Substitutions in a nanobody against translation initiation factor IF-1

The target is bacterial translation initiation factor IF-1: MAKEELLEMNGIIEEVLPDSRFRVTLDNGHTLTAYSAGKMRKHHIRILAGDRVSLQVSPYDLSKGRITFRHIEGRPPVAAAPRRY

The starting nanobody, numbered sequentially rather than by an antibody scheme: QVQLVESGGGLVQPGGSLRLSCAASGFTFSEYLMSWVRQAPGEGFEWVSSIYRRIPWNDGDSAKGRFTTSRDDAKNTLYLQMSNLQPEDTGVYYCATQGVRRNQPPLTSWGQGTQVTVSS

In silico complex, binder last:
């Protein structure tokens, strides 16, 4: 069993789904269904379409992710916008 | 210094096949997520696939079932096997890498691309 195999990814919320689930497009373009971490629910952090989030993704189950942080600005600053990537 | 060099593009008839390669250097290839991204003339970038270690992420709607992504860590090379190509697959195909682990440099790099043209 591999330890610490979770991938640290960022993405944008495309759609809010029932039961604290969300459709997210990752910065690499992959789309998955994510759920909010219990810490975020405990602190009543509301996540909406268009929000920029950080997630953890298992490389062994790419259909799902766990949202660990909501960025206040919703997207990176212009200076940090994707370059020719 | 990071280098990504794509090759294998060309002109092919509809229904044909191509295998793209991306030679990588300047980083620990086996530890990074690798992606294929394409851009059709006059359009934005479209994600094609990614692969981390030996686990591919194939999620392109128009390419579903026709493209296979693999990597050879001994050769530091990323591959895209394309089959049953159609005119809408025409575009420039780019190899890209990014760090996805906490202790990796925040490296995000793209190659210069290789042209794929599908035309009668």

Every structure and every change in binding described here is predicted, not measured.

The first variant is R101S, in CDR3, where the nanobody's arginine only grazes target E5. Predicted affinity is about the same, so the starting design remains the running best. The model cannot place this variant with confidence, which leaves the serine's contacts unknown.

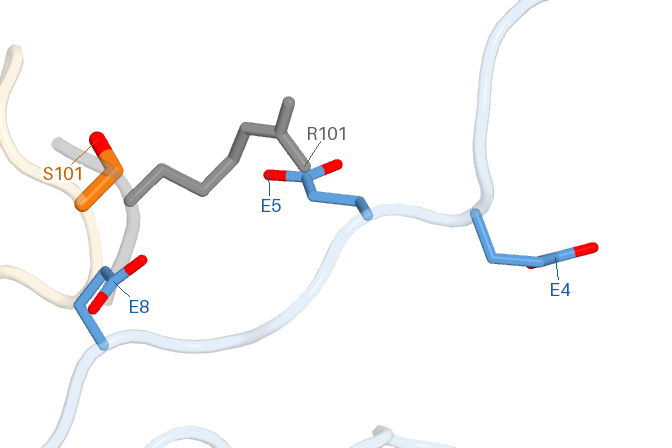
R101S near target E4, E5 and E8, with the old side chain in gray, the new one in orange and target residues in blue. Only one of the repeated predictions is pictured each time, with dashes for its possible hydrogen bonds; some don't hold up in repeat predictions, and the text doesn't count them.

Y52Q replaces a CDR2 tyrosine that rests against target L7 and P59. Predicted affinity falls, and no dependable binding pose emerges. A flexible, polar glutamine is probably a poor substitute for a broad ring on these nonpolar side chains.

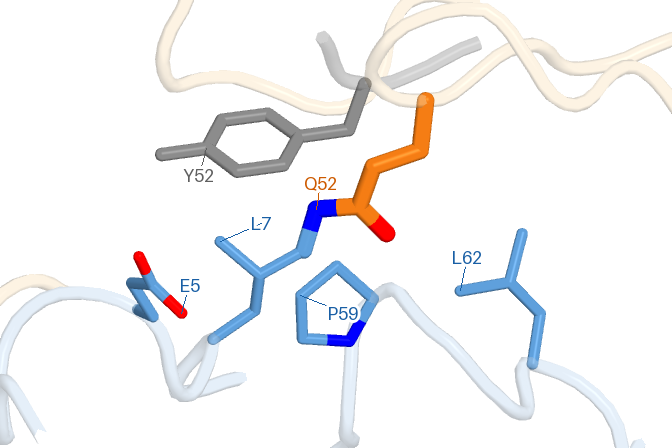
Y52Q with target E5, L7, P59 and L62.

L33K changes a CDR1 leucine in light contact with target L7, M9 and N28. By the model, this variant is less likely to bind. Its placement is uncertain, but a charge beside the target's leucine and methionine would plausibly lose water without finding a partner.

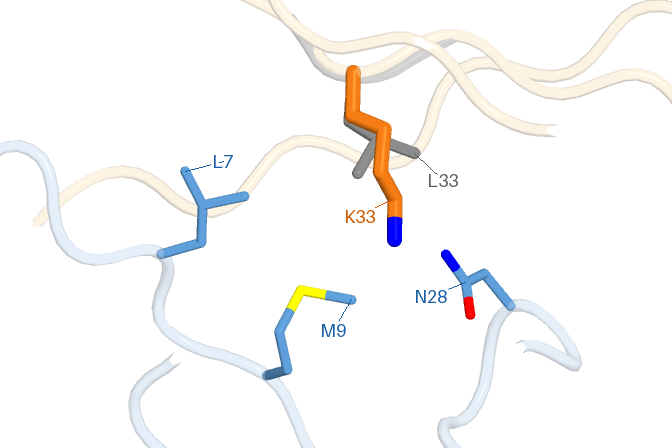
L33K overlaid on the earlier pose, with target L7, M9 and N28.

L33M + Y52R + W57R changes both of those positions along with CDR2 W57, which lies against target L7, M9, L26, H30, V57 and L62. Predicted affinity falls, with no reliable pose. Trading two aromatics for arginines on a largely hydrophobic patch is a likely cause, though the three effects cannot be separated.

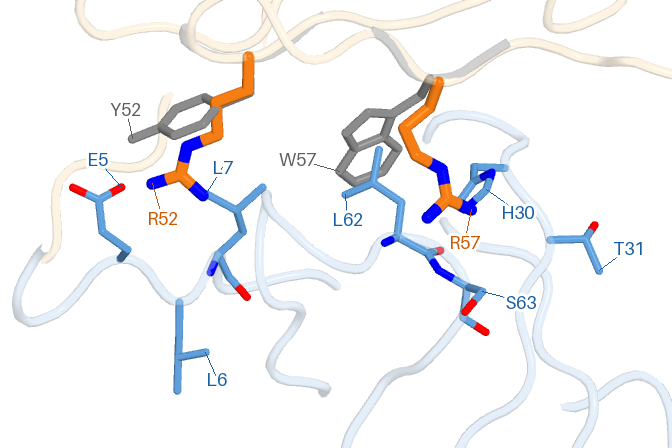
W57R and Y52R overlaid on the earlier pose, with target E5, L6, L7, H30, T31, L62 and S63.

Y52L puts leucine in place of the tyrosine over target L7 and P59. The model rates it less likely to bind and does not settle on a pose. Hydrophobicity alone seems insufficient here, so the tyrosine's flat shape, reach or hydroxyl may matter.

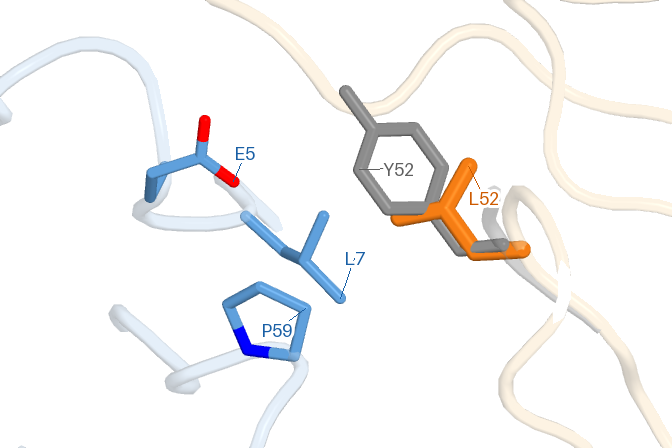
Y52L with target E5, L7 and P59.

S50A removes a CDR2 hydroxyl that hydrogen-bonds to target N28. Predicted affinity holds about level, and the running best stays as it is. Alanine only brushes that asparagine, which suggests the bond is worth little more than the bonds to water it replaces.

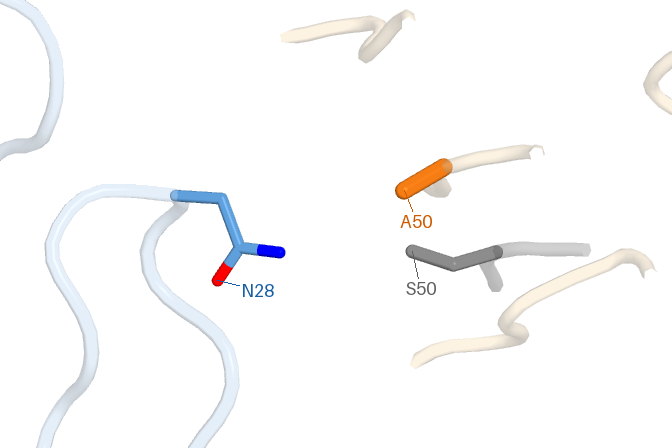
S50A beside target N28.

P56V swaps a CDR2 proline in marginal contact with target L62. By the model, the variant is about as likely to bind, and it is not kept. Valine makes no lasting contact with the target, consistent with a position at the edge of the interface.

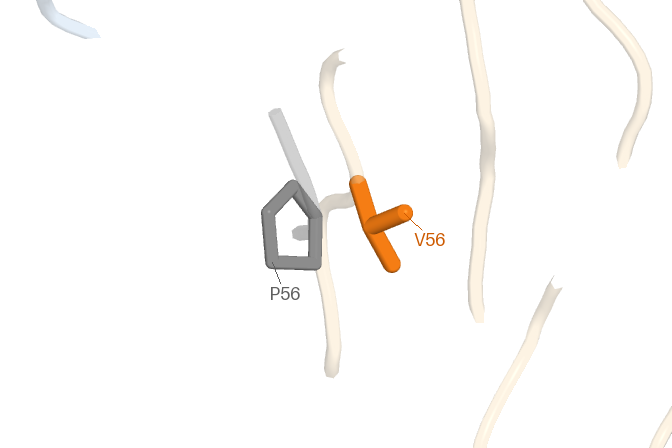
P56V, with no target residue close enough to draw.

L107S changes a CDR3 leucine that has no stable contact with the target. Predicted affinity rises, and this becomes the running best. Serine has no stable contact either, but the nanobody shifts. Its Q98 now hydrogen-bonds to the backbone of target D27 and leans on target N28, its F45 meets target A81, and its V100 leaves target L7. Local contacts do not explain the gain, which may come from a change in how CDR3 sits.

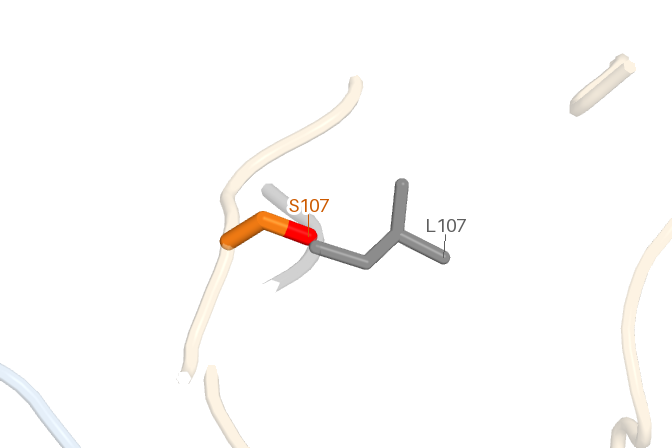
L107S with the old nanobody overlaid on the new pose and no target residue close enough to draw.

On that background, Q98A shortens the CDR3 glutamine that touches target D27 and N28. Predicted affinity is essentially unchanged, so glutamine stays. Alanine keeps the contact with target N28 but loses the hydrogen bond, so that bond is unlikely to account for the previous gain.

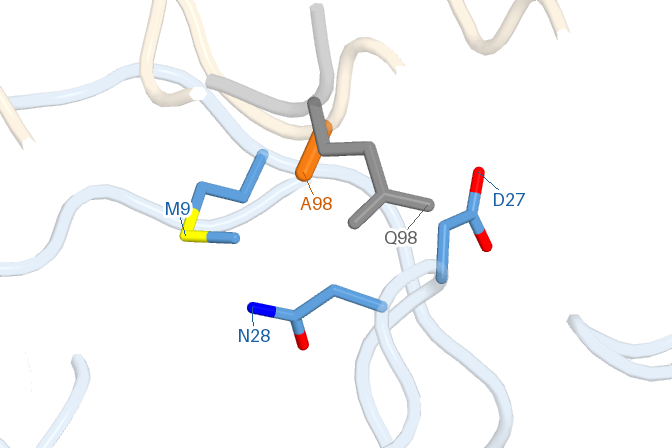
Q98A with target M9, D27 and N28.

Next is Y52R + I55Y + G99E. In the running best, Y52 hydrogen-bonds to target E5 and lies against E5, L7 and P59. Nanobody I55 rests on target P59 and Y60, and G99 skims target E8 and M9. Predicted affinity falls sharply, leaving no trustworthy pose. Losing Y52 fits the earlier results, but extra bulk at 55 or a new acid near target E8 could also contribute.

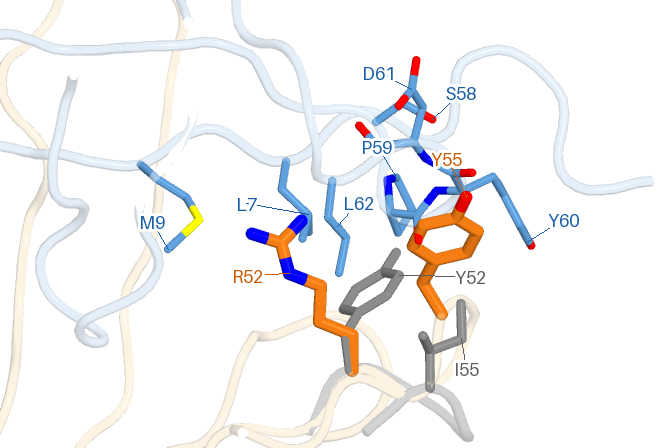
Y52R and I55Y overlaid on the earlier pose, with target L7, M9, S58, P59, Y60, D61 and L62.

L33P replaces the CDR1 leucine, which now sits against target M9. By the model, this variant is far less likely to bind, and its contacts cannot be assigned. Proline restricts the backbone and lacks an amide hydrogen, so it may distort the local structure as well as remove the leucine's packing.

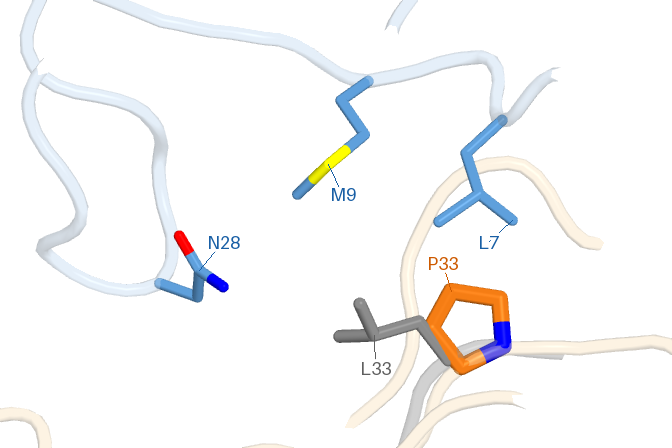
L33P overlaid on the earlier pose, with target L7, M9 and N28.

L33F + S35I + P106I changes that same leucine, a CDR1 serine at the fringe of target N28, and a CDR3 proline lying along target E8, M9 and N10. Predicted affinity falls steeply, and the pose is unresolved. All three new side chains are larger, so crowding is plausible, but no single substitution can be blamed.

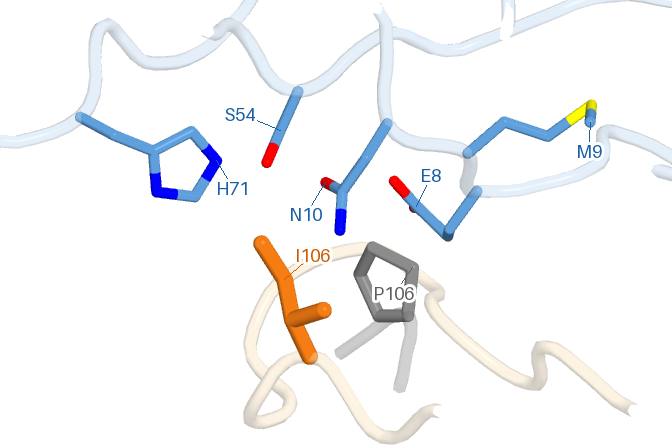
P106I overlaid on the earlier pose, with target E8, M9, N10, S54 and H71.

W57H puts a smaller, more polar ring in place of the tryptophan covering target L7, M9, H30, V57 and L62. Predicted affinity rises sharply, and the running best now carries W57H + L107S. Histidine hydrogen-bonds to the backbone of target P59 and nestles against target Y60 and L62. The pose shifts again, bringing nanobody L33 onto target L62 and W110 onto target N28, while nanobody W47 loses target G29 and Q98 loses its bond to target D27. The compact ring may let the whole nanobody seat better while supplying a partner for the backbone of the target's loop. A residue that touches a lot of surface is not necessarily the best fit.

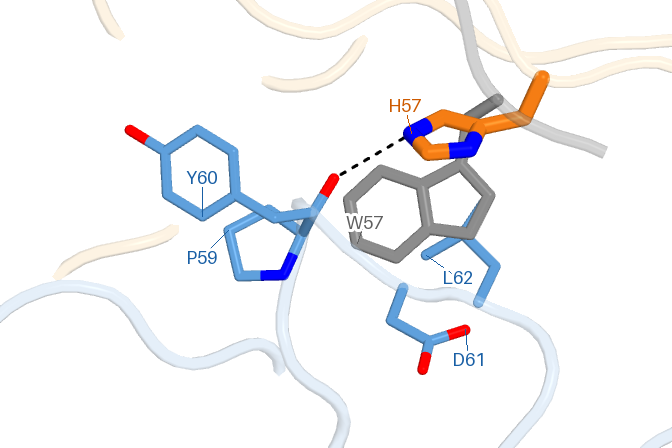
W57H with the old nanobody overlaid on the new pose, beside target P59, Y60, D61 and L62.

R53K exchanges a CDR2 arginine that forms a salt bridge with target E5. Predicted affinity hardly moves, and the running best is unchanged. Lysine keeps the bridge and adds a hydrogen bond to target Y60, so either positive side chain appears to serve.

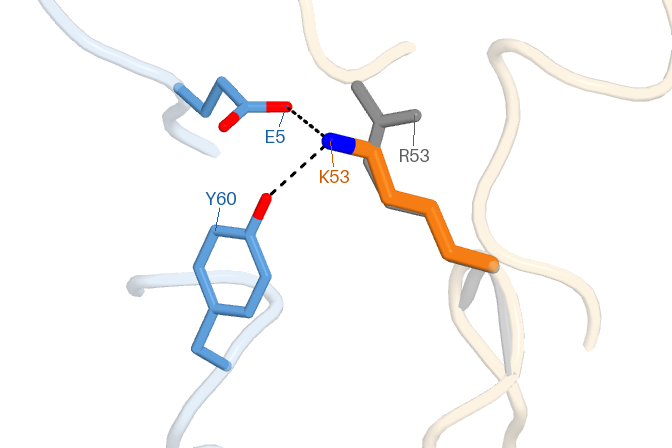
R53K with target E5 and Y60.

R53K + V100T + Q104E combines that exchange with two in CDR3, where V100 lightly touches target L6 and L7 and Q104 has no persistent contact. The model finds it about as likely to bind, and it is not carried forward. Lysine behaves as before, T100 forms a backbone-to-backbone hydrogen bond with target E8, and E104 just reaches that same residue. The added bonds may be worth little, or the two nearby acids may offset them.

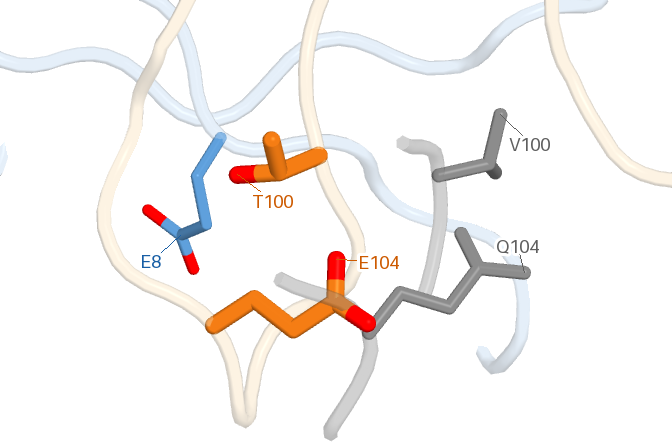
V100T and Q104E with the old nanobody overlaid on the new pose, beside target E8.

R53K + V100T + P105N repeats two of those substitutions and changes a CDR3 proline with no consistent target contact. Predicted affinity rises, and all three join the running best. K53 again engages target E5 and Y60, T100 lies against target E5 and L6, and N105 finds no steady partner. Nanobody R101 gains a backbone-to-backbone hydrogen bond with target L6, plus packing and a salt bridge with target E8, while L33 leaves target L62. Removing the proline may free CDR3 to run alongside this acidic stretch. However, P105N is not tested alone, and the previous variant also differs at 104, so the credit belongs to the combination.

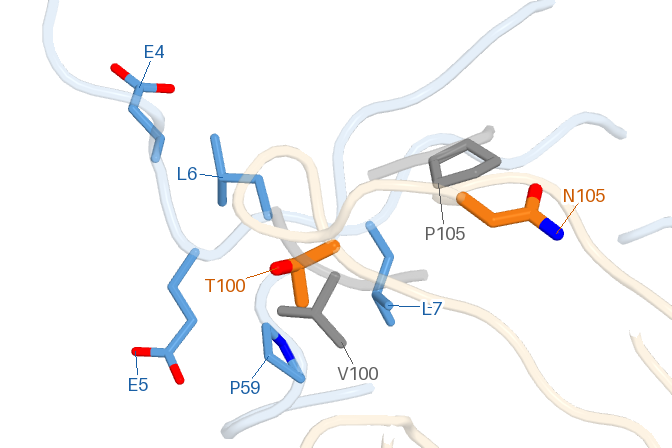
V100T and P105N with target E4, E5, L6, L7 and P59.

L33E introduces an acid where the nanobody's leucine now contacts target L7. By the model, the variant is much less likely to bind, and no clear pose results. Both charges have now fared poorly at 33, which points to a need for nonpolar packing there.

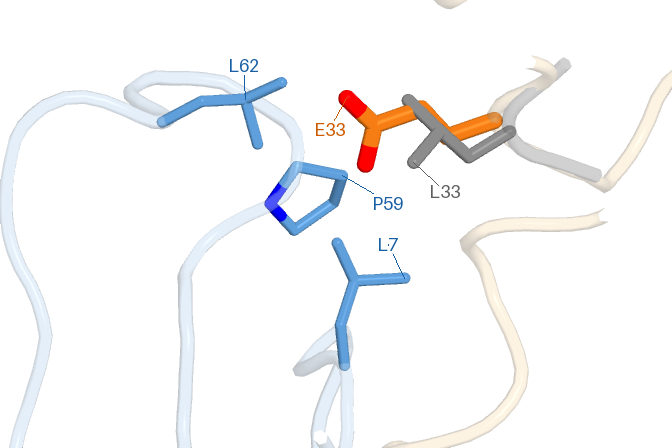
L33E overlaid on the earlier pose, with target L7, P59 and L62.

Y52S shrinks the tyrosine that hydrogen-bonds to target E5 and spreads across target E5, P59 and Y60. Predicted affinity falls a long way, and the model cannot position the variant reliably. Serine keeps a hydroxyl but probably cannot reach the same partner or fill the space left by the ring.

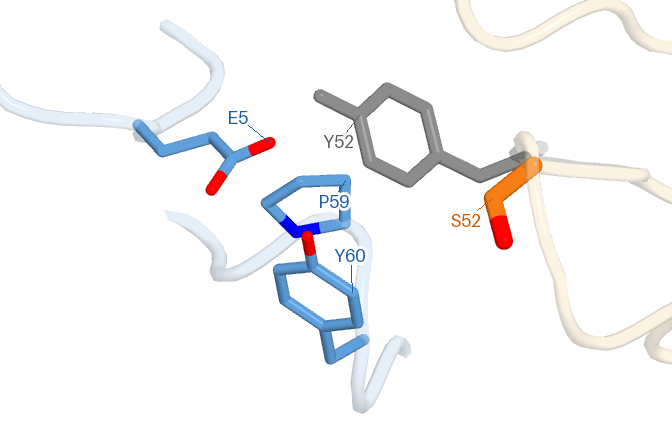
Y52S overlaid on the earlier pose, with target E5, P59 and Y60.

The best design overall is R53K + W57H + V100T + P105N + L107S. Its interface is modelled with confidence, and its predicted affinity is far above that of the start. Its sequence is: QVQLVESGGGLVQPGGSLRLSCAASGFTFSEYLMSWVRQAPGEGFEWVSSIYKRIPHNDGDSAKGRFTTSRDDAKNTLYLQMSNLQPEDTGVYYCATQGTRRNQNPSTSWGQGTQVTVSS

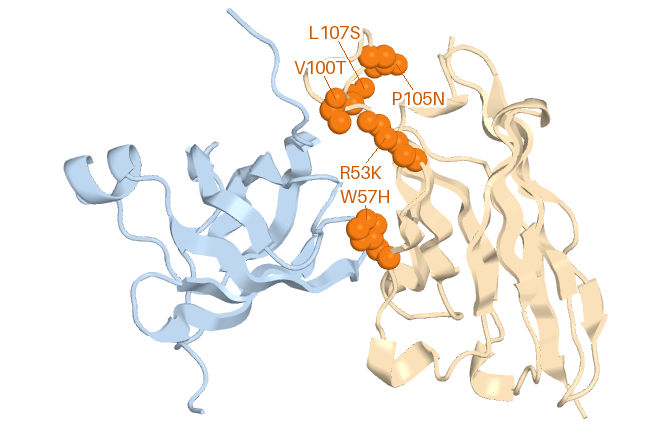
The whole final complex, with the target in pale blue, the nanobody in pale orange and the side chains that differ from the start as orange spheres.

Against this target, the predictions favor a CDR2 fitted to the target's loop from P59 to L62. That means tyrosine at nanobody position 52, histidine rather than tryptophan at 57, and I55 resting on target Y60. Either lysine or arginine at 53 can pair with target E5. In CDR1, leucine at 33 supplies nonpolar contact with target L7.

They also favor a CDR3 that follows the target's acidic N-terminal stretch. Nanobody R101 and R102 make backbone hydrogen bonds with target L6 and E4 and salt bridges with target E8 and E5, supported by Q98 and T100. Neither arginine is varied in this final arrangement, so their importance is inferred from contacts. Serine at 107, and possibly asparagine at 105, seem to help indirectly. Framework V37, F45, W47 and W110 gather around target N28.

The predictions argue against replacing nanobody Y52, putting a charge or proline at 33, and, less certainly, adding bulk at several contact positions at once. They give little reward for an isolated hydrogen bond, as at 50, 53 or 98. Each predicted gain instead comes with rearranged contacts elsewhere in the interface.